# Fitting a minibinder to a bacterial lyase

A glutamate sits on a short helix just past an exposed strand edge of this bacterial lactoylglutathione lyase-like lyase. Nearby lies a sheet lined with leucines, isoleucines and aromatic rings, so the site offers both polar and greasy footholds.

The target sequence: MQILKVLIRVYVSPAELDDAIAFYENLFAEKCWLWFEYSETGLELAAVGSILLIAGSAETLYPLKNTQATFLVDSLHDFREILTQQGAVILAELKPVTTGINMRALHPDGTIIEYIEFP

The starting 81-residue minibinder: WEPVRITASYRELADAEDPRAAADAFAEDVHRRLAKVEPNVDETFLRYFKGMLYEGLDNFEEYVNDFQFGLDLAILMIDYH

Co-folded model of the target and the binder:
Amino acid sequence: MQILKVLIRVYVSPAELDDAIAFYENLFAEKCWLWFEYSETGLELAAVGSILLIAGSAETLYPLKNTQATFLVDSLHDFREILTQQGAVILAELKPVTTGINMRALHPDGTIIEYIEFP
Amino acid sequence: WEPVRITASYRELADAEDPRAAADAFAEDVHRRLAKVEPNVDETFLRYFKGMLYEGLDNFEEYVNDFQFGLDLAILMIDYH
Repeated sequence: MQILKVLIRVYVSPAELDDAIAFYENLFAEKCWLWFEYSETGLELAAVGSILLIAGSAETLYPLKNTQATFLVDSLHDFREILTQQGAVILAELKPVTTGINMRALHPDGTIIEYIEFP
Repeated sequence: WEPVRITASYRELADAEDPRAAADAFAEDVHRRLAKVEPNVDETFLRYFKGMLYEGLDNFEEYVNDFQFGLDLAILMIDYH
């Protein structure tokens, strides 16, 4: 089992998004490769290198900000097993388990990380 | 490379006459647009994307205002290059 990629979540206001994209494009020497708008909330997502920029109002961002990063992994099943053995808590009981391609875990140190199985 | 701009309205999918057919059409359109600029977006991506849409439709009240669904979609579009 391997962690394939770490995406650091950076939460910004909508007005800050363009400047943040430019900053990380220069820092990573890479162009932004994704823009997504979730129309029900007006959230915008932009990806640059290992940074996932999440833009929205303070109200919309409030329930999201406790998740600090997204880890792309080769097997959710293997990671769920070892995380539980090491004292992490799988947060699935607060929401229905989705397709089994992602989960959120509370690490023993209080860090909340999203784990996504990437095909 | 220019980012692909995707706007999603999951309420419109859920309110369609046949929500699964609407989800299929949305997913196929997104896949077609992405495949033009990212060759690694293949049938595996399309299968997982449809699965996510079906799960959202089956759990609509819990998903429709859940940012996590949109974030999971964005993650599926990641190029590991």

All structures and binding outcomes here were predicted by computer, not measured.

At the start, the binder's first strand paired with the target from W35 to S39, its first helix met that glutamate, E40, and its last helix lay across the sheet. Each variant below was built on the running best and compared with it, and only improvements were carried forward.

## Around the target's helices and loops

R11N and F67P, in the binder's first and last helices, were together predicted to strengthen binding greatly and became the running best. N11 retained arginine's backbone hydrogen bond to target E40 and added a side-chain bond. Proline exchanged phenylalanine's contacts with target L43, L45, I54 and L64 for T41, T60 and P63. A compact ring may suit the start of this helix, but neither swap was tested alone.

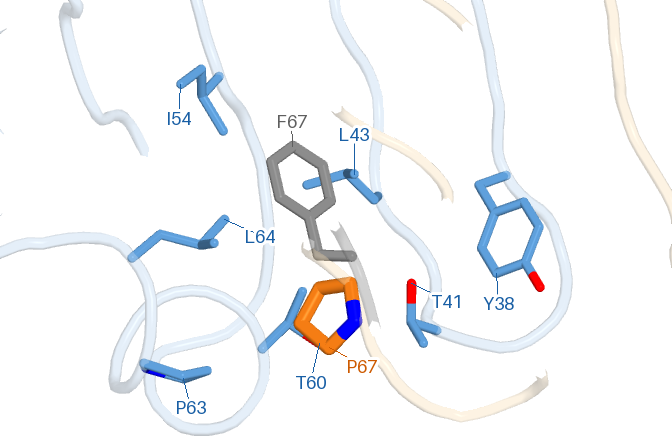
F67P near target T41, T60 and P63, with the old side chain gray, the new one orange and target residues blue. Here and below, any dashes link polar atoms that lie close in one sampled model; the text counts only contacts that most of the models share.

E55H in the third helix, with D66E in a loop, left predicted binding about the same. Histidine rested against target T98, whereas glutamate had grazed P96 and V97. Either acid at binder position 66 only brushed target Y38 and T41.

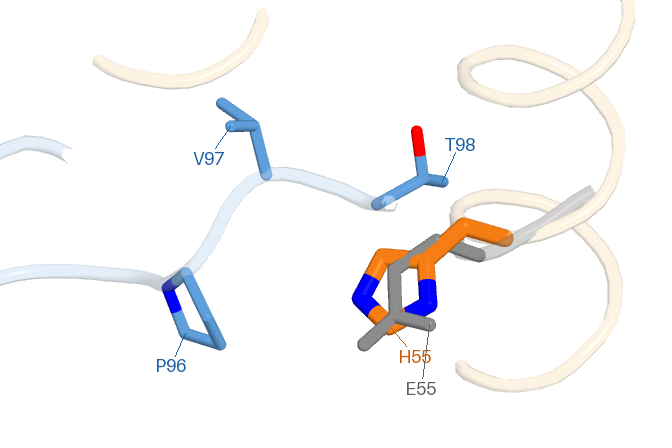
E55H beside target P96, V97 and T98.

For Y48T, also in the third helix, the predicted effect was positive, and the swap was kept. Tyrosine had leaned on target P119. Threonine held that contact and also met T99, with a backbone hydrogen bond, suggesting that a smaller residue fitted more closely against this target loop.

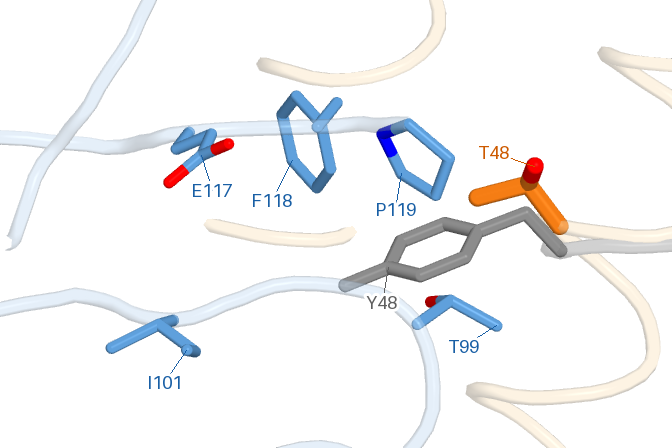
Y48T with target T99 and P119.

Q68R, in the last helix, was predicted to weaken binding. Glutamine had hydrogen-bonded to target E114. Arginine might seem a natural partner for that acid, but it lost the bond and landed near target R104, where like charges probably repelled.

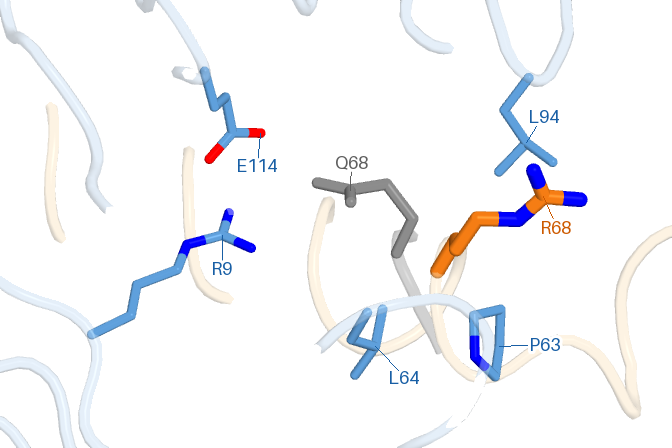
Q68R near target L64, L94 and E114.

Pairing E55F with H81Q, at the binder's C-terminus, had a negative predicted effect. Phenylalanine touched target P96 but could not replace glutamate's hydrogen bond to T98. Q81 traded histidine's backbone hydrogen bond to target K5 for a bond to W33. Either polar loss could have mattered.

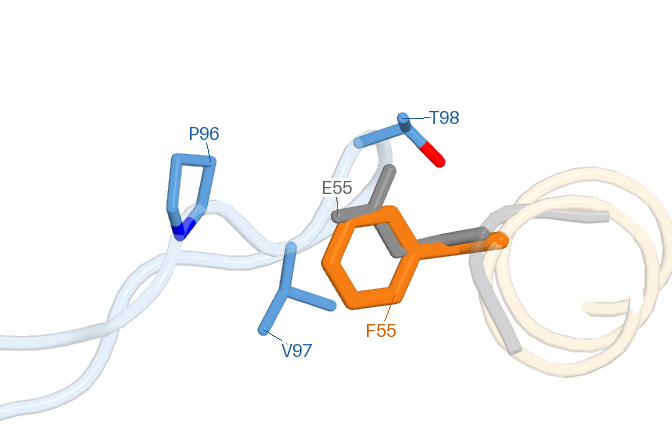
E55F alongside target P96, V97 and T98.

Y10L, in the first helix, made little difference to predicted binding and was set aside. Leucine preserved the contact with target Y38 and the backbone hydrogen bond to E40, so the aromatic ring appeared dispensable.

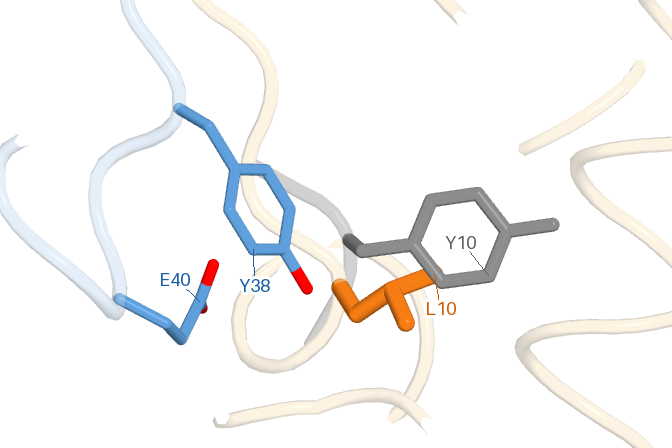
Y10L beside target Y38 and E40.

P67L was predicted to weaken binding sharply. Proline had nestled among target T41, P63 and L64, but with leucine the binder could not be placed reliably. Proline's compactness or rigidity may matter here, though there were no new contacts to check that against.

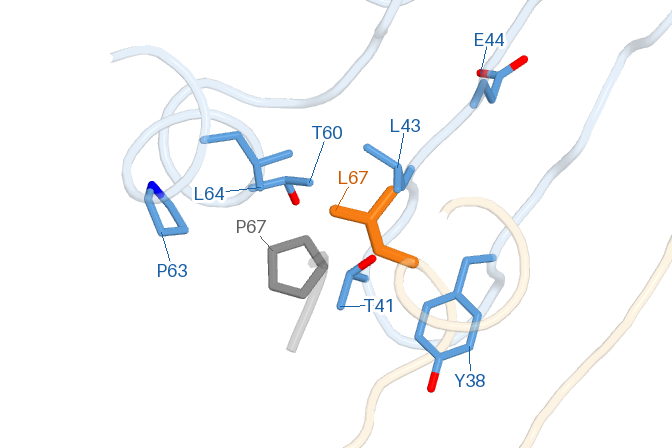
P67L laid onto the earlier design's pose, near target T41, P63 and L64.

## Across the sheet and its rim

With T48V and H81W, the predicted effect was strongly negative. Valine still touched target T99 and P119, and tryptophan still touched W33, but their predecessors' backbone hydrogen bonds to T99 and K5 disappeared. The T99 bond had also vanished harmlessly with Y10L, so its loss alone seemed an unlikely explanation.

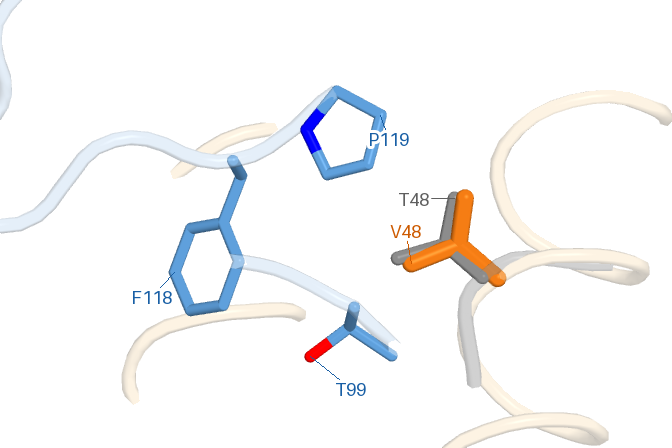
T48V with target T99, F118 and P119.

Y63F in the fourth helix and L71F in the last were predicted to weaken binding. Removing tyrosine's hydroxyl cost a hydrogen bond to the backbone of target P96, although F63 gained a backbone bond to Y38. F71 reached target R9 and L52 as well as leucine's partners, L45 and I54. The lost hydroxyl or crowding on the sheet may have outweighed the extra contact.

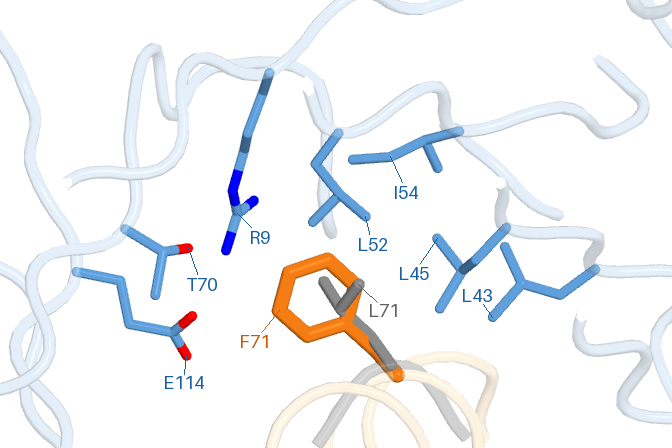
L71F among target R9, L45, L52 and I54.

W1G at the binder's N-terminus, combined with Y10L, was predicted to strengthen binding, and both joined the running best. Tryptophan had lain against target K31, C32 and W33, while glycine merely skimmed K31. L10 again met target Y38, and binder S9 gained a hydrogen bond to target E40. Since Y10L alone had been neutral despite gaining the same bond, W1G probably made the difference, for reasons the contacts did not reveal.

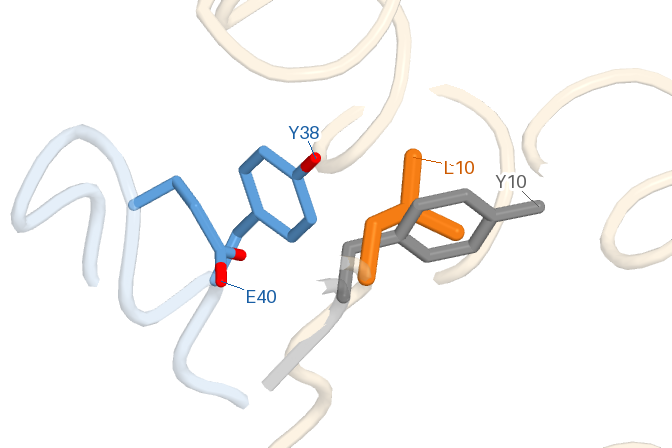
Y10L near target Y38 and E40.

The loop swap E38R had a negative predicted effect. Arginine settled against target W33, which glutamate had hardly reached. Meanwhile binder M52 lost target F118, and binder I75 lost T70 and L72, so a gain at the rim may have disturbed more central packing.

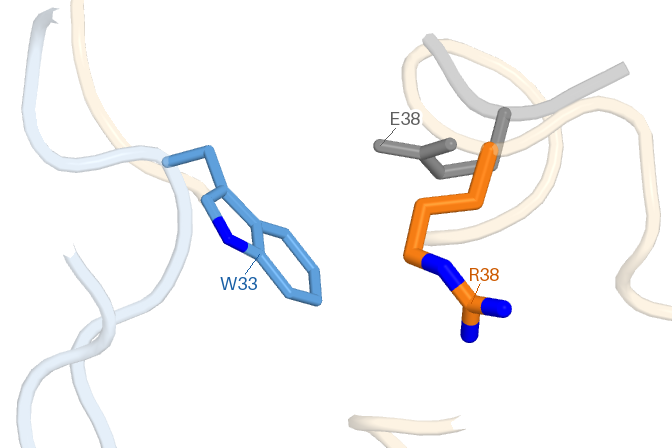
E38R beside target W33.

Predicted binding held roughly steady with V64N and I75L, in the fourth and last helices. N64 kept valine's contacts with target Y38 and E40. Leucine retained target T70 and F118 but gave up isoleucine's contacts with L7, L52, L72 and I116. Why that cost so little was unclear.

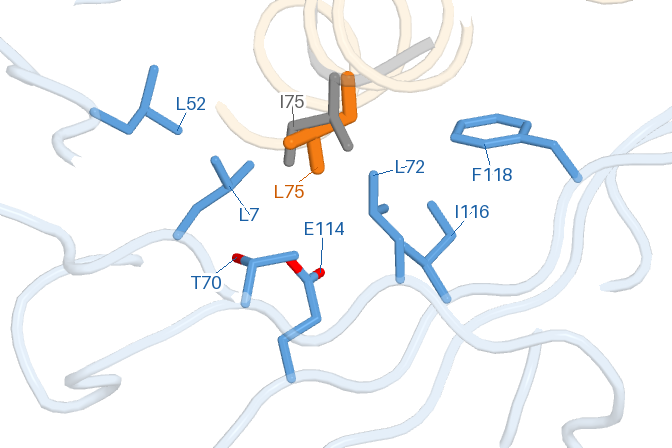
I75L among target L7, T70, L72 and F118.

## Along the strand edge and neighboring contacts

V4F in the binder's first strand, plus M52D in its third helix, was predicted to weaken binding. F4 maintained the backbone pairing with target W33 and W35. Aspartate replaced methionine's contact with target F118 with a hydrogen bond to T98. Putting a charge near that greasy patch was a plausible cause, though the swaps were not separated.

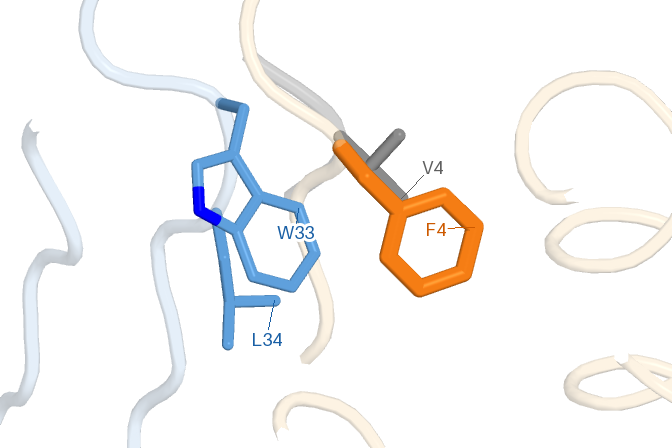
V4F next to target W33 and L34.

For S9W, in the loop after that strand, the predicted effect was large and negative. Serine had hydrogen-bonded to target E40, and the variant yielded no trustworthy binding arrangement. A bulky ring probably could not fit where the small hydroxyl had.

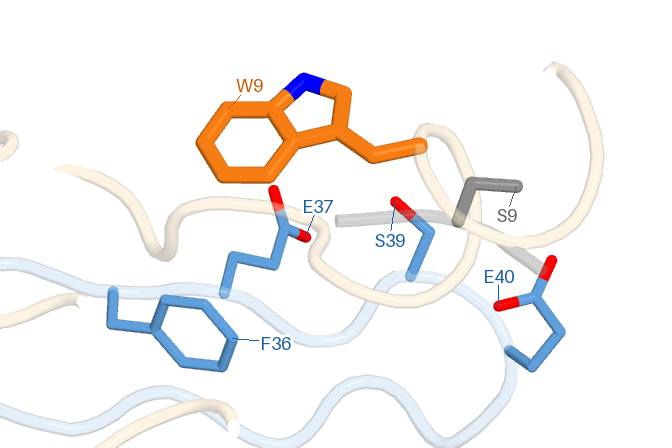
S9W laid onto the earlier design's pose, near target S39 and E40.

S9A with Q68V was predicted to weaken binding severely. Neither new side chain could supply the former hydrogen bonds, from serine to target E40 and from glutamine to E114, and the binder's placement became uncertain. Both results at position 9 were consistent with a useful hydroxyl, but Q68V could also explain this one.

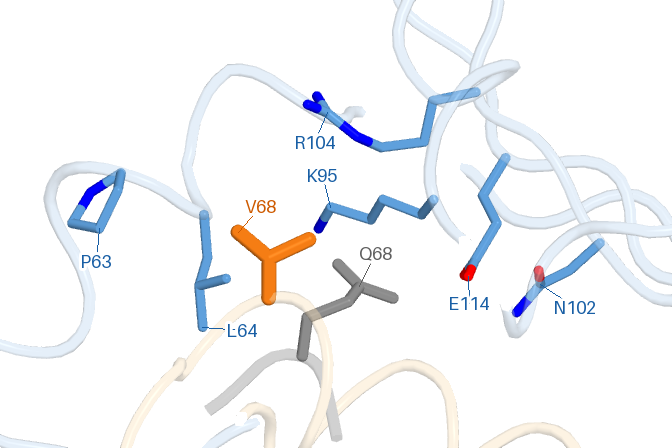
Q68V near target L64, R104 and E114.

Y63W left predicted binding essentially unchanged. Tyrosine by now only grazed target Y38, K95 and V97, while tryptophan lay against K95. This peripheral position apparently had room for a larger ring but gained little from it.

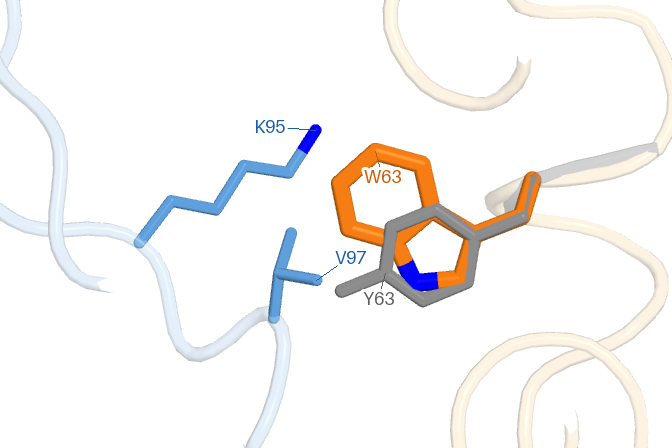
Y63W beside target K95 and V97.

The predicted effect of L10V with D79S was about neutral. Valine preserved leucine's contacts with target Y38 and E40. Near the end of the last helix, serine kept aspartate's contact with target F118 but lost L72, suggesting that the acid was not essential.

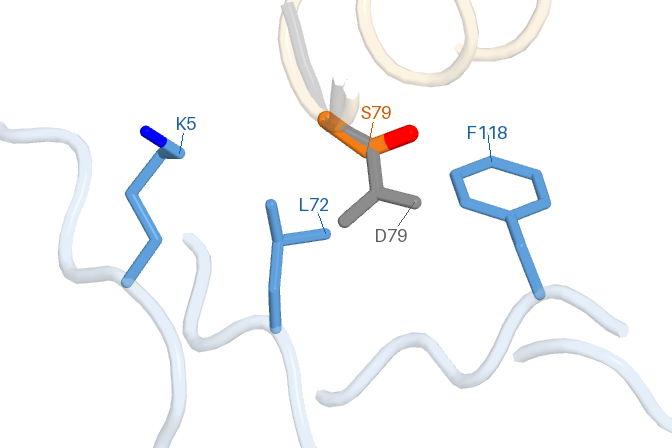
D79S with target K5, L72 and F118.

A8L, in the first strand, scarcely moved predicted binding. The backbone pairing with target E37 and S39 survived, and leucine reached Y38 as well as F36. Binder L10 and L73 lost their respective contacts with those same rings, perhaps cancelling the gain.

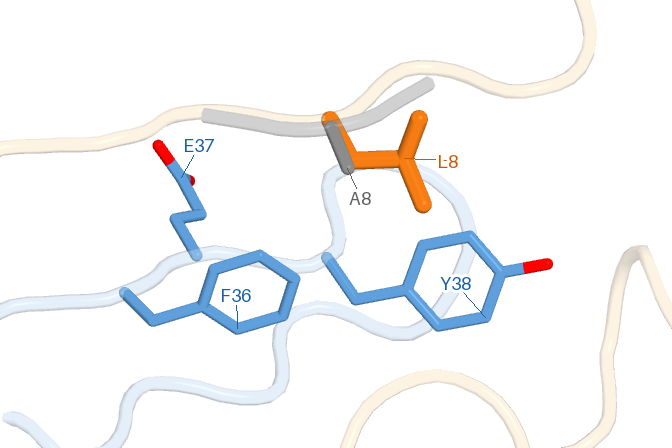
A8L alongside target F36, E37 and Y38.

## What this target wants

The best design overall carried W1G, Y10L, R11N, Y48T and F67P, and was predicted to bind far more strongly than the start.

Its sequence: GEPVRITASLNELADAEDPRAAADAFAEDVHRRLAKVEPNVDETFLRTFKGMLYEGLDNFEEYVNDPQFGLDLAILMIDYH

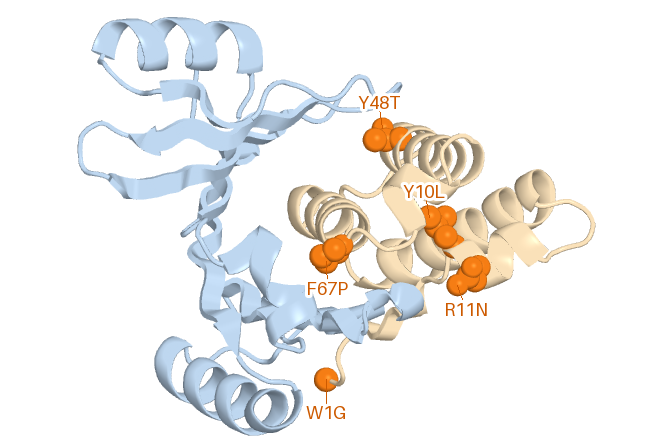
The final complex, with the target pale blue, the binder pale orange and side chains that differ from the start as orange spheres.

The predictions favored a binder that paired its backbone at V4, I6 and A8 with the target's strand edge, and covered the sheet with the hydrophobic helix residues L71, I75, M77 and I78. Around that core, they favored compact polar side chains: S9 and N11 at target E40, T48 by target T99 and P119, and neutral Q68 at target E114. Proline suited binder position 67, methionine at 52 appeared to suit target F118, and glycine seemed preferable to tryptophan at position 1. Several of these preferences rested on paired swaps and remained tentative.

Binder positions 8 and 10 tolerated different hydrophobic side chains. The predictions disfavored tryptophan at 9, leucine at 67 and arginine at 38 or 68, along with the pairs that introduced large rings at 4, 55, 71 or 81. Extra contact alone was a poor guide to predicted binding.